# Designing an antibody Fv against transcription factor MBF1

The target is transcription factor MBF1 from Pleistophoridae, possibly a single domain of the protein.

Target sequence: MSDQDTKPLIIKKYVKKSVKQEEEVSRLVKLDVKGTKIMVHARENMKMTQKDLAGKINKPVSVVRDIEKGEEVERSVVEMVEKTLGVKVLGGK

Starting Fv, with each chain numbered sequentially and its residues prefixed H: (heavy) or L: (light): VH: EVQLVESGGGLVQPGGSLRLSCAASGFTISNTFMHWVRQAPGKGLEWVAYINPSFGFTSYADSVKGRFTISADTSKNTAYLQMNSLRAEDTAVYYCARRSDFIPSPFLFYYWGQGTLVTVSS VL: DIQMTQSPSSLSASVGDRVTITCRASQSISNELAWYQQKPGKAPKLLIYSASSLASGVPSRFSGSRSGTDFTLTISSLQPEDFATYYCQQGFLGIVTFGQGTKVEIK

Predicted complex (target, then binder):
């Protein structure tokens, strides 16, 4: 009840308080060095600036900049980047 | 100049399989995204799938996920659409398309083939 | 998913008329909107990209505009070769969707 109706629990609302949804360990990911290089290369091959890419995924440019620096970001955002650039950038360690 | 030629369409029974080809000339498919877009008779356009051949990345519309596989053979400069478990609603003209290269947009279709008809009928 | 709602679904017009077709996105897609023309038995032809930019070889009587999530294709003076079906298309967030189409018919 309160998990679905309060702002402090919005995150729980997205994953739903159920055994299935709560088994996910983390929705945050980091690109390793290889992943960031692939992302930059693919973006530059299309002559996209970081601002261009941010616009195509509906995020502030700081989000794209931070991903390319290897900082934590939601997995769903990385997946939008991957679909937009046509590359896989996660799992390269 | 850039040309895209689809082939492999035809009549197939429900549950059957068919493989479409998109032969490209005037560019190297490994340097771009290749798309399939279909149009059921008398209906609108529906995007199906794309491949980035350089990275082997593929993406599919929900309506075909798990049944269709897009692939590319860069040595033949050809993209393919393997269609399995075909249904009546898959009946359409299938176009291959290439993304535009004059702006940074992976999903802008300047180049199209002529289309190939797939009919799924019992 | 991002839905693209075109209106009208069809219209009748005479040569020389000003024609306006609208496409509404279910959420913001910035200016990531293209317009295509399709004649029977032919592949679609790109007309407008980035909401308002004319593709190569497209006559200047075609124009596109954006107001928020509403996009408009305008033909300032309809010509005989413009009787066709028109589609809007977006590829925002790595998802490709088309509007359902607008058939422009001779009155």
């Amino acid at each position: 009840m309160s998990d679905q109706d309060t702002k402090p629990l919005i995150i729980k609302k997205y994953v739903k308080k159920s055994v299935k949804q709560e088994e996910e360990v983390s929705r945050l990911v980091k690109l390793d060095v290889k992943g960031t290089k692939i992302m930059v290369h693919a973006r530059e091959n299309m002559k996209m600036t970081q601002k261009d890419l941010a616009g195509k995924i509906n995020k502030p440019v700081s989000v794209v900049r931070d991903i390319e620096k290897g900082e934590e970001v939601e997995r769903s955002v990385v997946e939008m980047v991957e679909k937009t650039l046509g590359v896989k950038v996660l799992g390269g360690k | 100049e850039v040309q895209l030629v689809e082939s492999g369409g035809g009549l197939v029974q429900p549950g059957g399989s068919l493989r479409l080809s998109c032969a490209a000339s005037g560019f190297t498919i490994s340097n771009t995204f290749m798309h399939w877009v279909r149009q059921a008779p008398g209906k609108g356009l529906e995007w199906v799938a794309y491949i980035n051949p350089s990275f082997g990345f593929t993406s599919y519309a929900d309506s075909v996920k798990g049944r269709f596989t897009i692939s590319a053979d860069t040595s033949k400069n050809t993209a393919y659409l393997q269609m399995n478990s075909l249904r009546a609603e898959d009946t359409a003209v299938y176009y291959c398309a290439r993304r535009s290269d004059f702006i940074p947009s992976p999903f802008l279709f300047y180049y199209w083939g002529q289309g190939t008809l797939v009919t799924v009928s019992s | 998913d991002i839905q693209m709602t075109q209106s009208p679904s069809s219209l009748s017009a005479s040569v020389g008329d000003r024609v306006t077709i609208t496409c509404r996105a279910s959420q913001s897609i910035s200016n990531e909107l293209a317009w295509y023309q399709q004649k029977p038995g032919k592949a679609p032809k790109l007309l407008i990209y980035s909401a308002s930019s004319l593709a190569s070889g497209v006559p200047s009587r075609f124009s596109g505009s954006r107001s928020g999530t509403d996009f408009t294709l305008t033909i300032s003076s309809l010509q005989p070769e413009d009787f066709a079906t028109y589609y809007c298309q977006q590829g925002f967030l790595g998802i490709v969707t088309f509007g359902q189409g607008t058939k422009v018919e001779i009155k």

All structures here are predictions, and each verdict on binding comes from scoring a predicted interface, not from a measurement.

## CDR-H2 and the light-chain loops

The first variant carries H:N52L, and the modelled interface deteriorates sharply. In the starting design, H:N52 of CDR-H2 lies against target G86 and forms a hydrogen bond with its backbone. With leucine there, the complex cannot be placed reliably. Leucine is close to asparagine in size but has no polar side-chain atoms, so the loss of that bond is a likely cause. The starting Fv remains the working design.

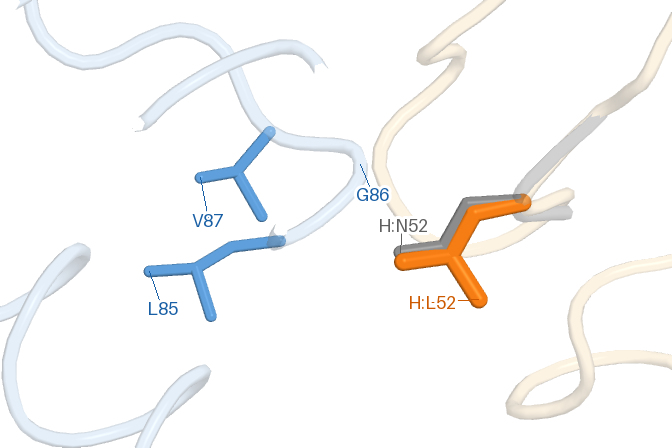
H:N52L, overlaid on the earlier design's pose near target L85, G86 and V87, with the old side chain gray, the new one orange and target residues blue. Throughout, dashed lines are the polar contacts of just the one model drawn; the text counts only contacts that most of the models share.

The substitution L:L93I, in CDR-L3, leaves the score essentially unchanged. Both isomers rest against target I57 and M80. The isoleucine variant lacks the main-chain hydrogen bond between L:L93 and target K56, while neighbouring L:F92 picks up a contact with I57. This hydrophobic patch appears to accept either shape, and the working design keeps leucine.

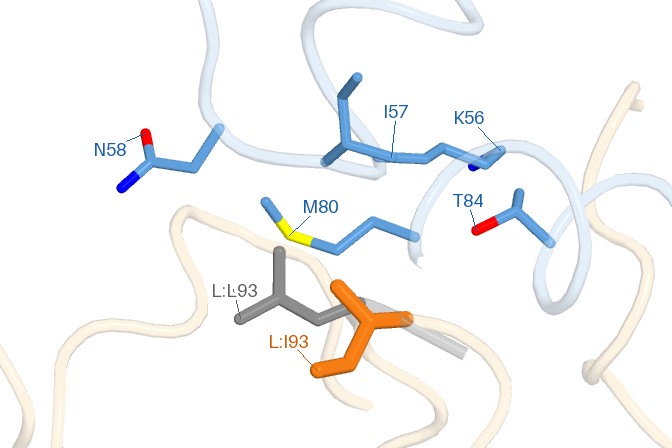
L:L93I with target K56, I57, N58, M80 and T84.

L:E32Y, in CDR-L1, is predicted to diminish binding. The glutamate forms a salt bridge with target K56, whereas tyrosine only leans against G55 and K56, and L:L93 also loses touch with M80. An aromatic ring can cover the aliphatic stem of a lysine but cannot balance its charge, which probably makes this a poor exchange. Glutamate stays.

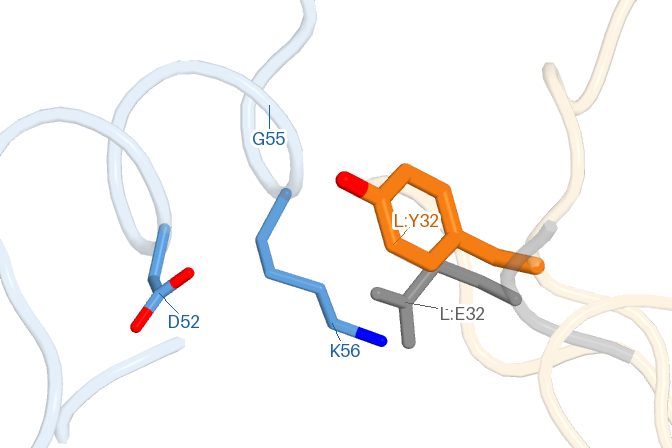
L:E32Y with target D52, G55 and K56.

## The surfaces around target K83 and K56

The next variant combines H:F57Y with L:G94S and is superior by the score. In CDR-H2, tyrosine preserves the phenylalanine's contacts with target K83, G86, V87 and K88 and extends them to E82. In CDR-L3, glycine only grazes K83 and T84, but serine settles against K83, bonds to it through its own main chain, and forms a hydrogen bond with T84. Meanwhile H:F107 loses contact with T84, and L:F92 with K56.

Both substitutions add a hydroxyl group beside polar target residues, a plausible source of the gain, although neither is tested alone. Both enter the working design.

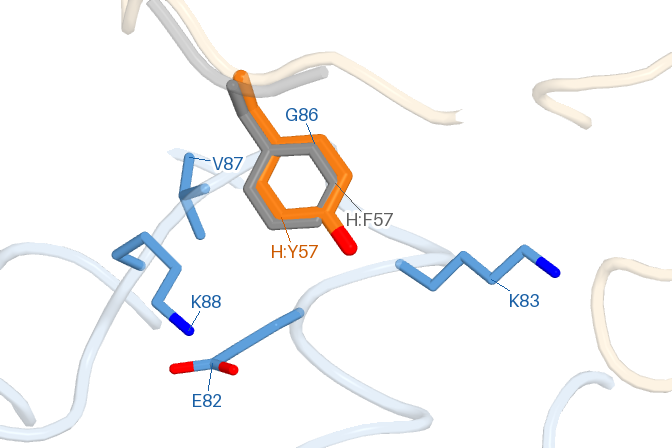
H:F57Y with target E82, K83, G86, V87 and K88.

With H:F107I, in CDR-H3, the modelled interface deteriorates. The phenylalanine only brushes target K83 at this stage, and isoleucine makes no persistent contact. Other residues shift as well: H:Y50 loses target G86, H:F55 loses I38 and H:P106 loses M46, although H:S105 gains a main-chain hydrogen bond to K56. Such scattered changes suggest that the ring helps to position the binding loops, so the phenylalanine is retained.

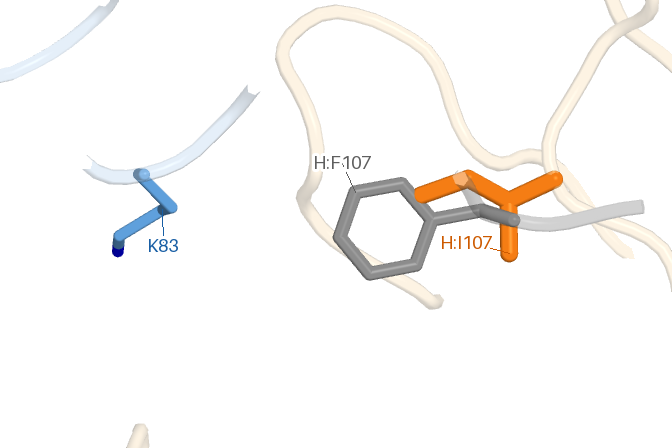
H:F107I with target K83.

H:S105D, in the same loop, is predicted to boost binding. Serine makes only glancing contact with target M46 and K56, whereas aspartate lies against K56 and forms a salt bridge with it. The lysine already pairs with L:E32, so the gain probably comes from offering it an acidic partner on the heavy chain too.

The surroundings adjust. H:F33 and H:F107 now reach target T84, and H:R99 bonds to the backbone of M46, while H:P106 lets go of T84 and L:S94 of K83. The working design takes up the aspartate.

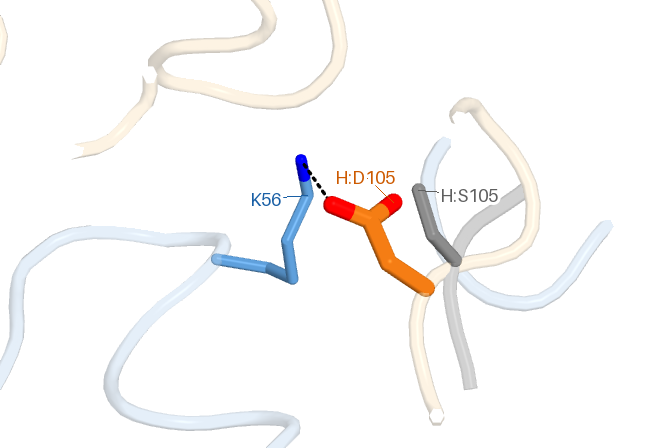
H:S105D with target K56.

## The CDR-H2 aromatics and neighbouring loops

The H:F55K variant is markedly inferior by the score. H:F55 nestles among target I38, H41 and A42, which lie on a helix, and V87 in a nearby loop. The lysine variant yields no dependable binding geometry. Replacing a flat hydrophobic ring with a flexible, charged chain is likely to be costly on this largely nonpolar surface, and the substitution is discarded.

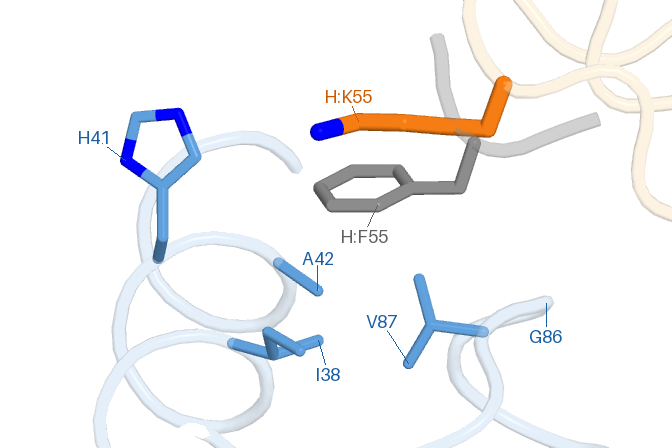
H:F55K with target I38, H41, A42, G86 and V87.

Pairing H:Y57I with L:L93P makes the modelled interface deteriorate severely. Beforehand, H:Y57 spans target E82, K83 and G86 through K88, while L:L93 touches I57 and M80 and shares a main-chain hydrogen bond with K56. Afterwards, the docking is too uncertain to assign contacts. Isoleucine lacks the broad face of a ring, and proline restricts the backbone and removes its amide hydrogen. Either could be responsible, and neither is kept.

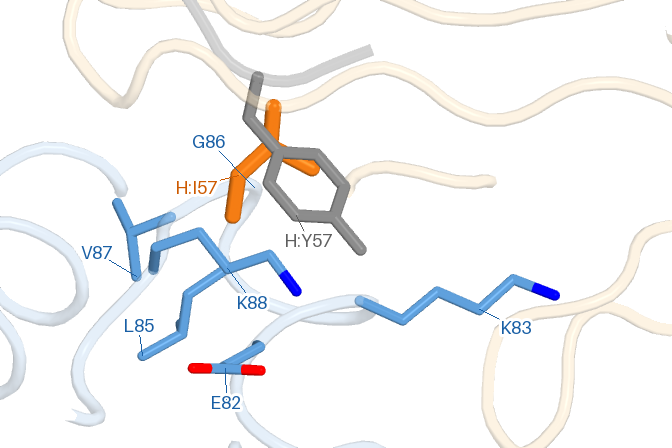
H:Y57I, overlaid on the earlier design's pose near target E82, K83 and L85 through K88.

Predicted binding holds about steady with H:P104K, in CDR-H3. Proline and lysine both touch target D52, and H:R99 gains a side-on contact with M46. A lysine beside an aspartate might be expected to form a salt bridge, but none appears in the model. The position seems tolerant, and the working design continues with proline.

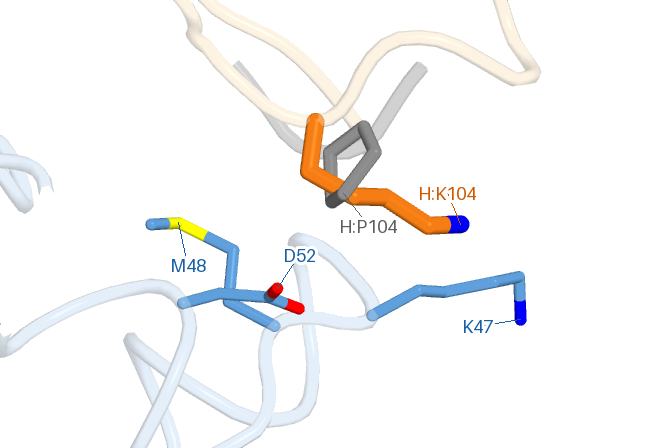
H:P104K with target K47, M48 and D52.

H:Y57H, made on its own, is predicted to diminish binding greatly. The tyrosine's contacts from target E82 to K88 give way to a complex with no trustworthy placement. Histidine is aromatic, but it is smaller and more polar than tyrosine or phenylalanine, both of which this site accommodates. The site therefore seems to need a larger, more hydrophobic ring, and tyrosine remains.

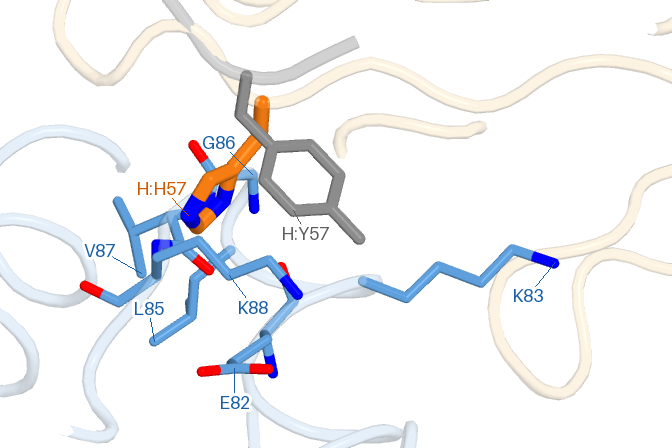
H:Y57H, overlaid on the earlier design's pose near target E82, K83 and L85 through K88.

## The loops around target M46, K56 and T84

A variant with both H:D105S and H:F107Y proves far inferior by the score. Returning to serine removes the heavy chain's salt bridge with target K56. Tyrosine trades the phenylalanine's contact with T84 for a hydrogen bond to the backbone of K83. L:S94 regains K83, but H:F33 loses T84, H:F55 loses I38, and H:R99 no longer bonds to the backbone of M46.

The earlier comparison of serine with aspartate suggests that the missing charge explains at least part of the decline. The tyrosine's share cannot be separated out, and the working design is unchanged.

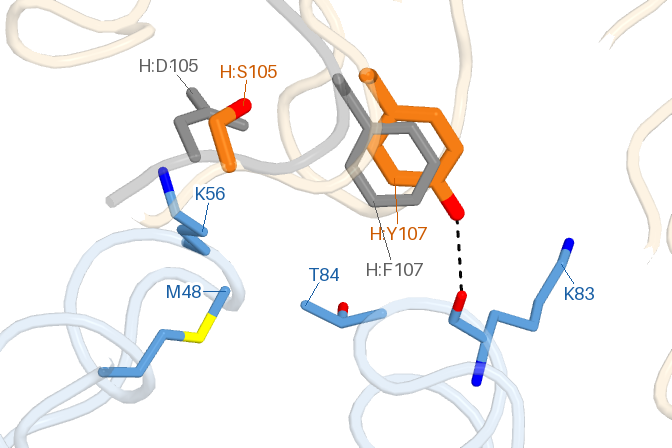
H:F107Y and H:D105S with target M48, K56, K83 and T84.

When H:F33Y is joined by H:F55W, the modelled interface deteriorates drastically. H:F33, in CDR-H1, sits against target M46, T84, L85 and G86, and H:F55 occupies the patch formed by I38, H41, A42 and V87. The variant has no reliable bound arrangement. Both substitutions enlarge a ring that is already in close contact, so crowding is a reasonable guess, though it cannot be traced to either site. Both are set aside.

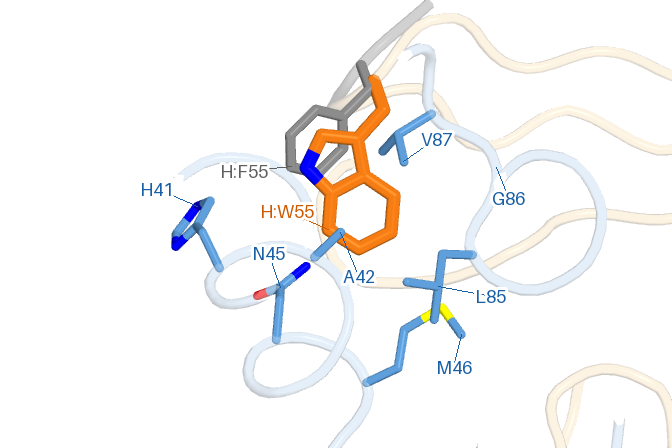
H:F55W, overlaid on the earlier design's pose near target H41, A42, N45, M46 and L85 through V87.

With H:F33L alone, the modelled interface improves. Leucine keeps the contact with target M46 but gives up those with T84, L85 and G86, so the contacts do not explain the gain. One possibility is that a smaller hydrophobic side chain lets the neighbouring loops seat more comfortably. Leucine joins the working design.

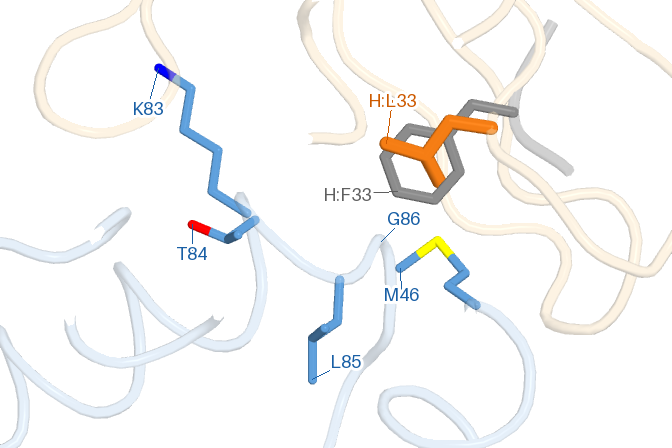
H:F33L with target M46 and K83 through G86.

Together, H:S59N and L:F92V are predicted to diminish binding. In CDR-H2, the serine's faint contact with target K83 has no steady counterpart in asparagine. In CDR-L3, phenylalanine lies against N58, whereas the shorter valine merely skims G55 and K56. H:P104 gains M48 and L:S94 gains K83, but L:S94 loses its hydrogen bond to T84, H:Y50 loses G86 and H:F55 loses I38. Removing the ring may loosen the fit, although the asparagine could also contribute. Neither substitution is carried forward.

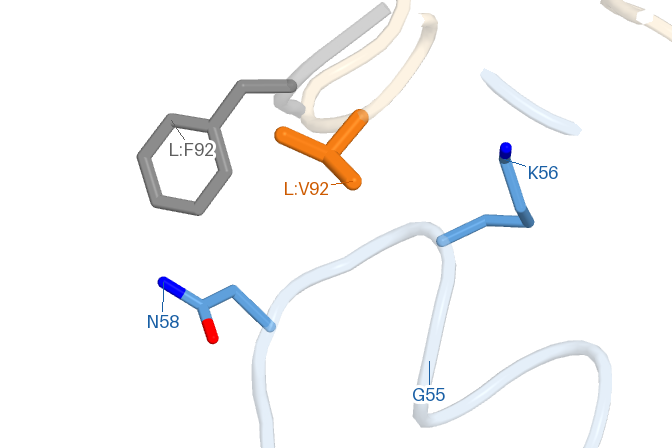
L:F92V with target G55, K56 and N58.

The H:N52Y variant is inferior by a wide margin in the score. In the working design, H:N52 forms hydrogen bonds with the backbone of target L85 and G86, and with tyrosine the model finds no convincing way to dock. Tyrosine can form hydrogen bonds, but its hydroxyl sits at the far end of a bulky ring. Taken with the leucine result, this suggests a site that needs a polar group on a short side chain. Asparagine is kept.

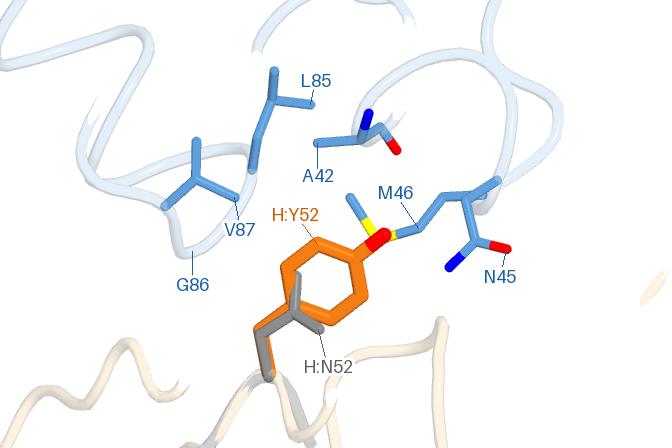
H:N52Y, overlaid on the earlier design's pose near target A42, N45, M46 and L85 through V87.

## The interface as a whole

The best design carries H:F33L, H:F57Y, H:S105D and L:G94S. It is far superior to the starting Fv by the score, and its interface is predicted with confidence.

Its sequence: VH: EVQLVESGGGLVQPGGSLRLSCAASGFTISNTLMHWVRQAPGKGLEWVAYINPSFGYTSYADSVKGRFTISADTSKNTAYLQMNSLRAEDTAVYYCARRSDFIPDPFLFYYWGQGTLVTVSS VL: DIQMTQSPSSLSASVGDRVTITCRASQSISNELAWYQQKPGKAPKLLIYSASSLASGVPSRFSGSRSGTDFTLTISSLQPEDFATYYCQQGFLSIVTFGQGTKVEIK

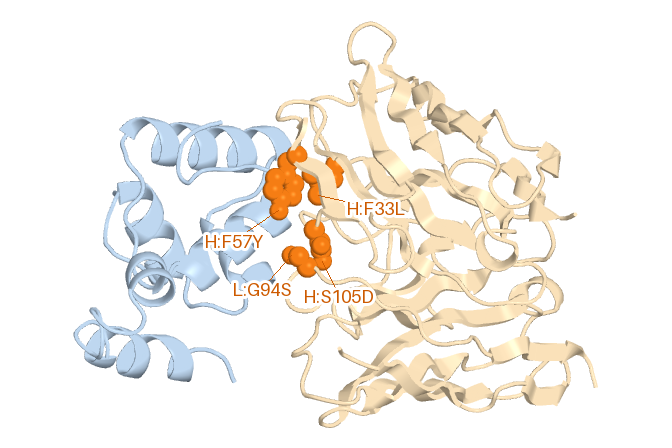
The final complex, with the target pale blue, the binder pale orange and the side chains that differ from the start shown as orange spheres.

The predictions favor a binder that grips the target stretch from K83 to K88 with both hydrogen bonds and rings. The short amide of H:N52 meets the backbone of L85 and G86, H:Y50 bonds to that of K83, and the small polar L:S94 engages T84. A phenyl-type ring belongs at H:57, and phenylalanine suits H:55, against target I38, H41, A42 and V87.

Target K56 is best served by acidic side chains at both L:32 and H:105. Hydrophobic residues complete the modelled fit: leucine in preference to phenylalanine at H:33 beside M46, leucine or isoleucine at L:93 beside I57 and M80, and phenylalanine at H:107 beside T84.

The predictions disfavor nonpolar or bulky replacements for H:N52, lysine at H:55, histidine at H:57, isoleucine at H:107 and the loss of either acid near target K56. Enlarging the rings at H:33 and H:55, placing proline at L:93 and shrinking L:F92 also call for caution, although the evidence against them comes only from paired substitutions.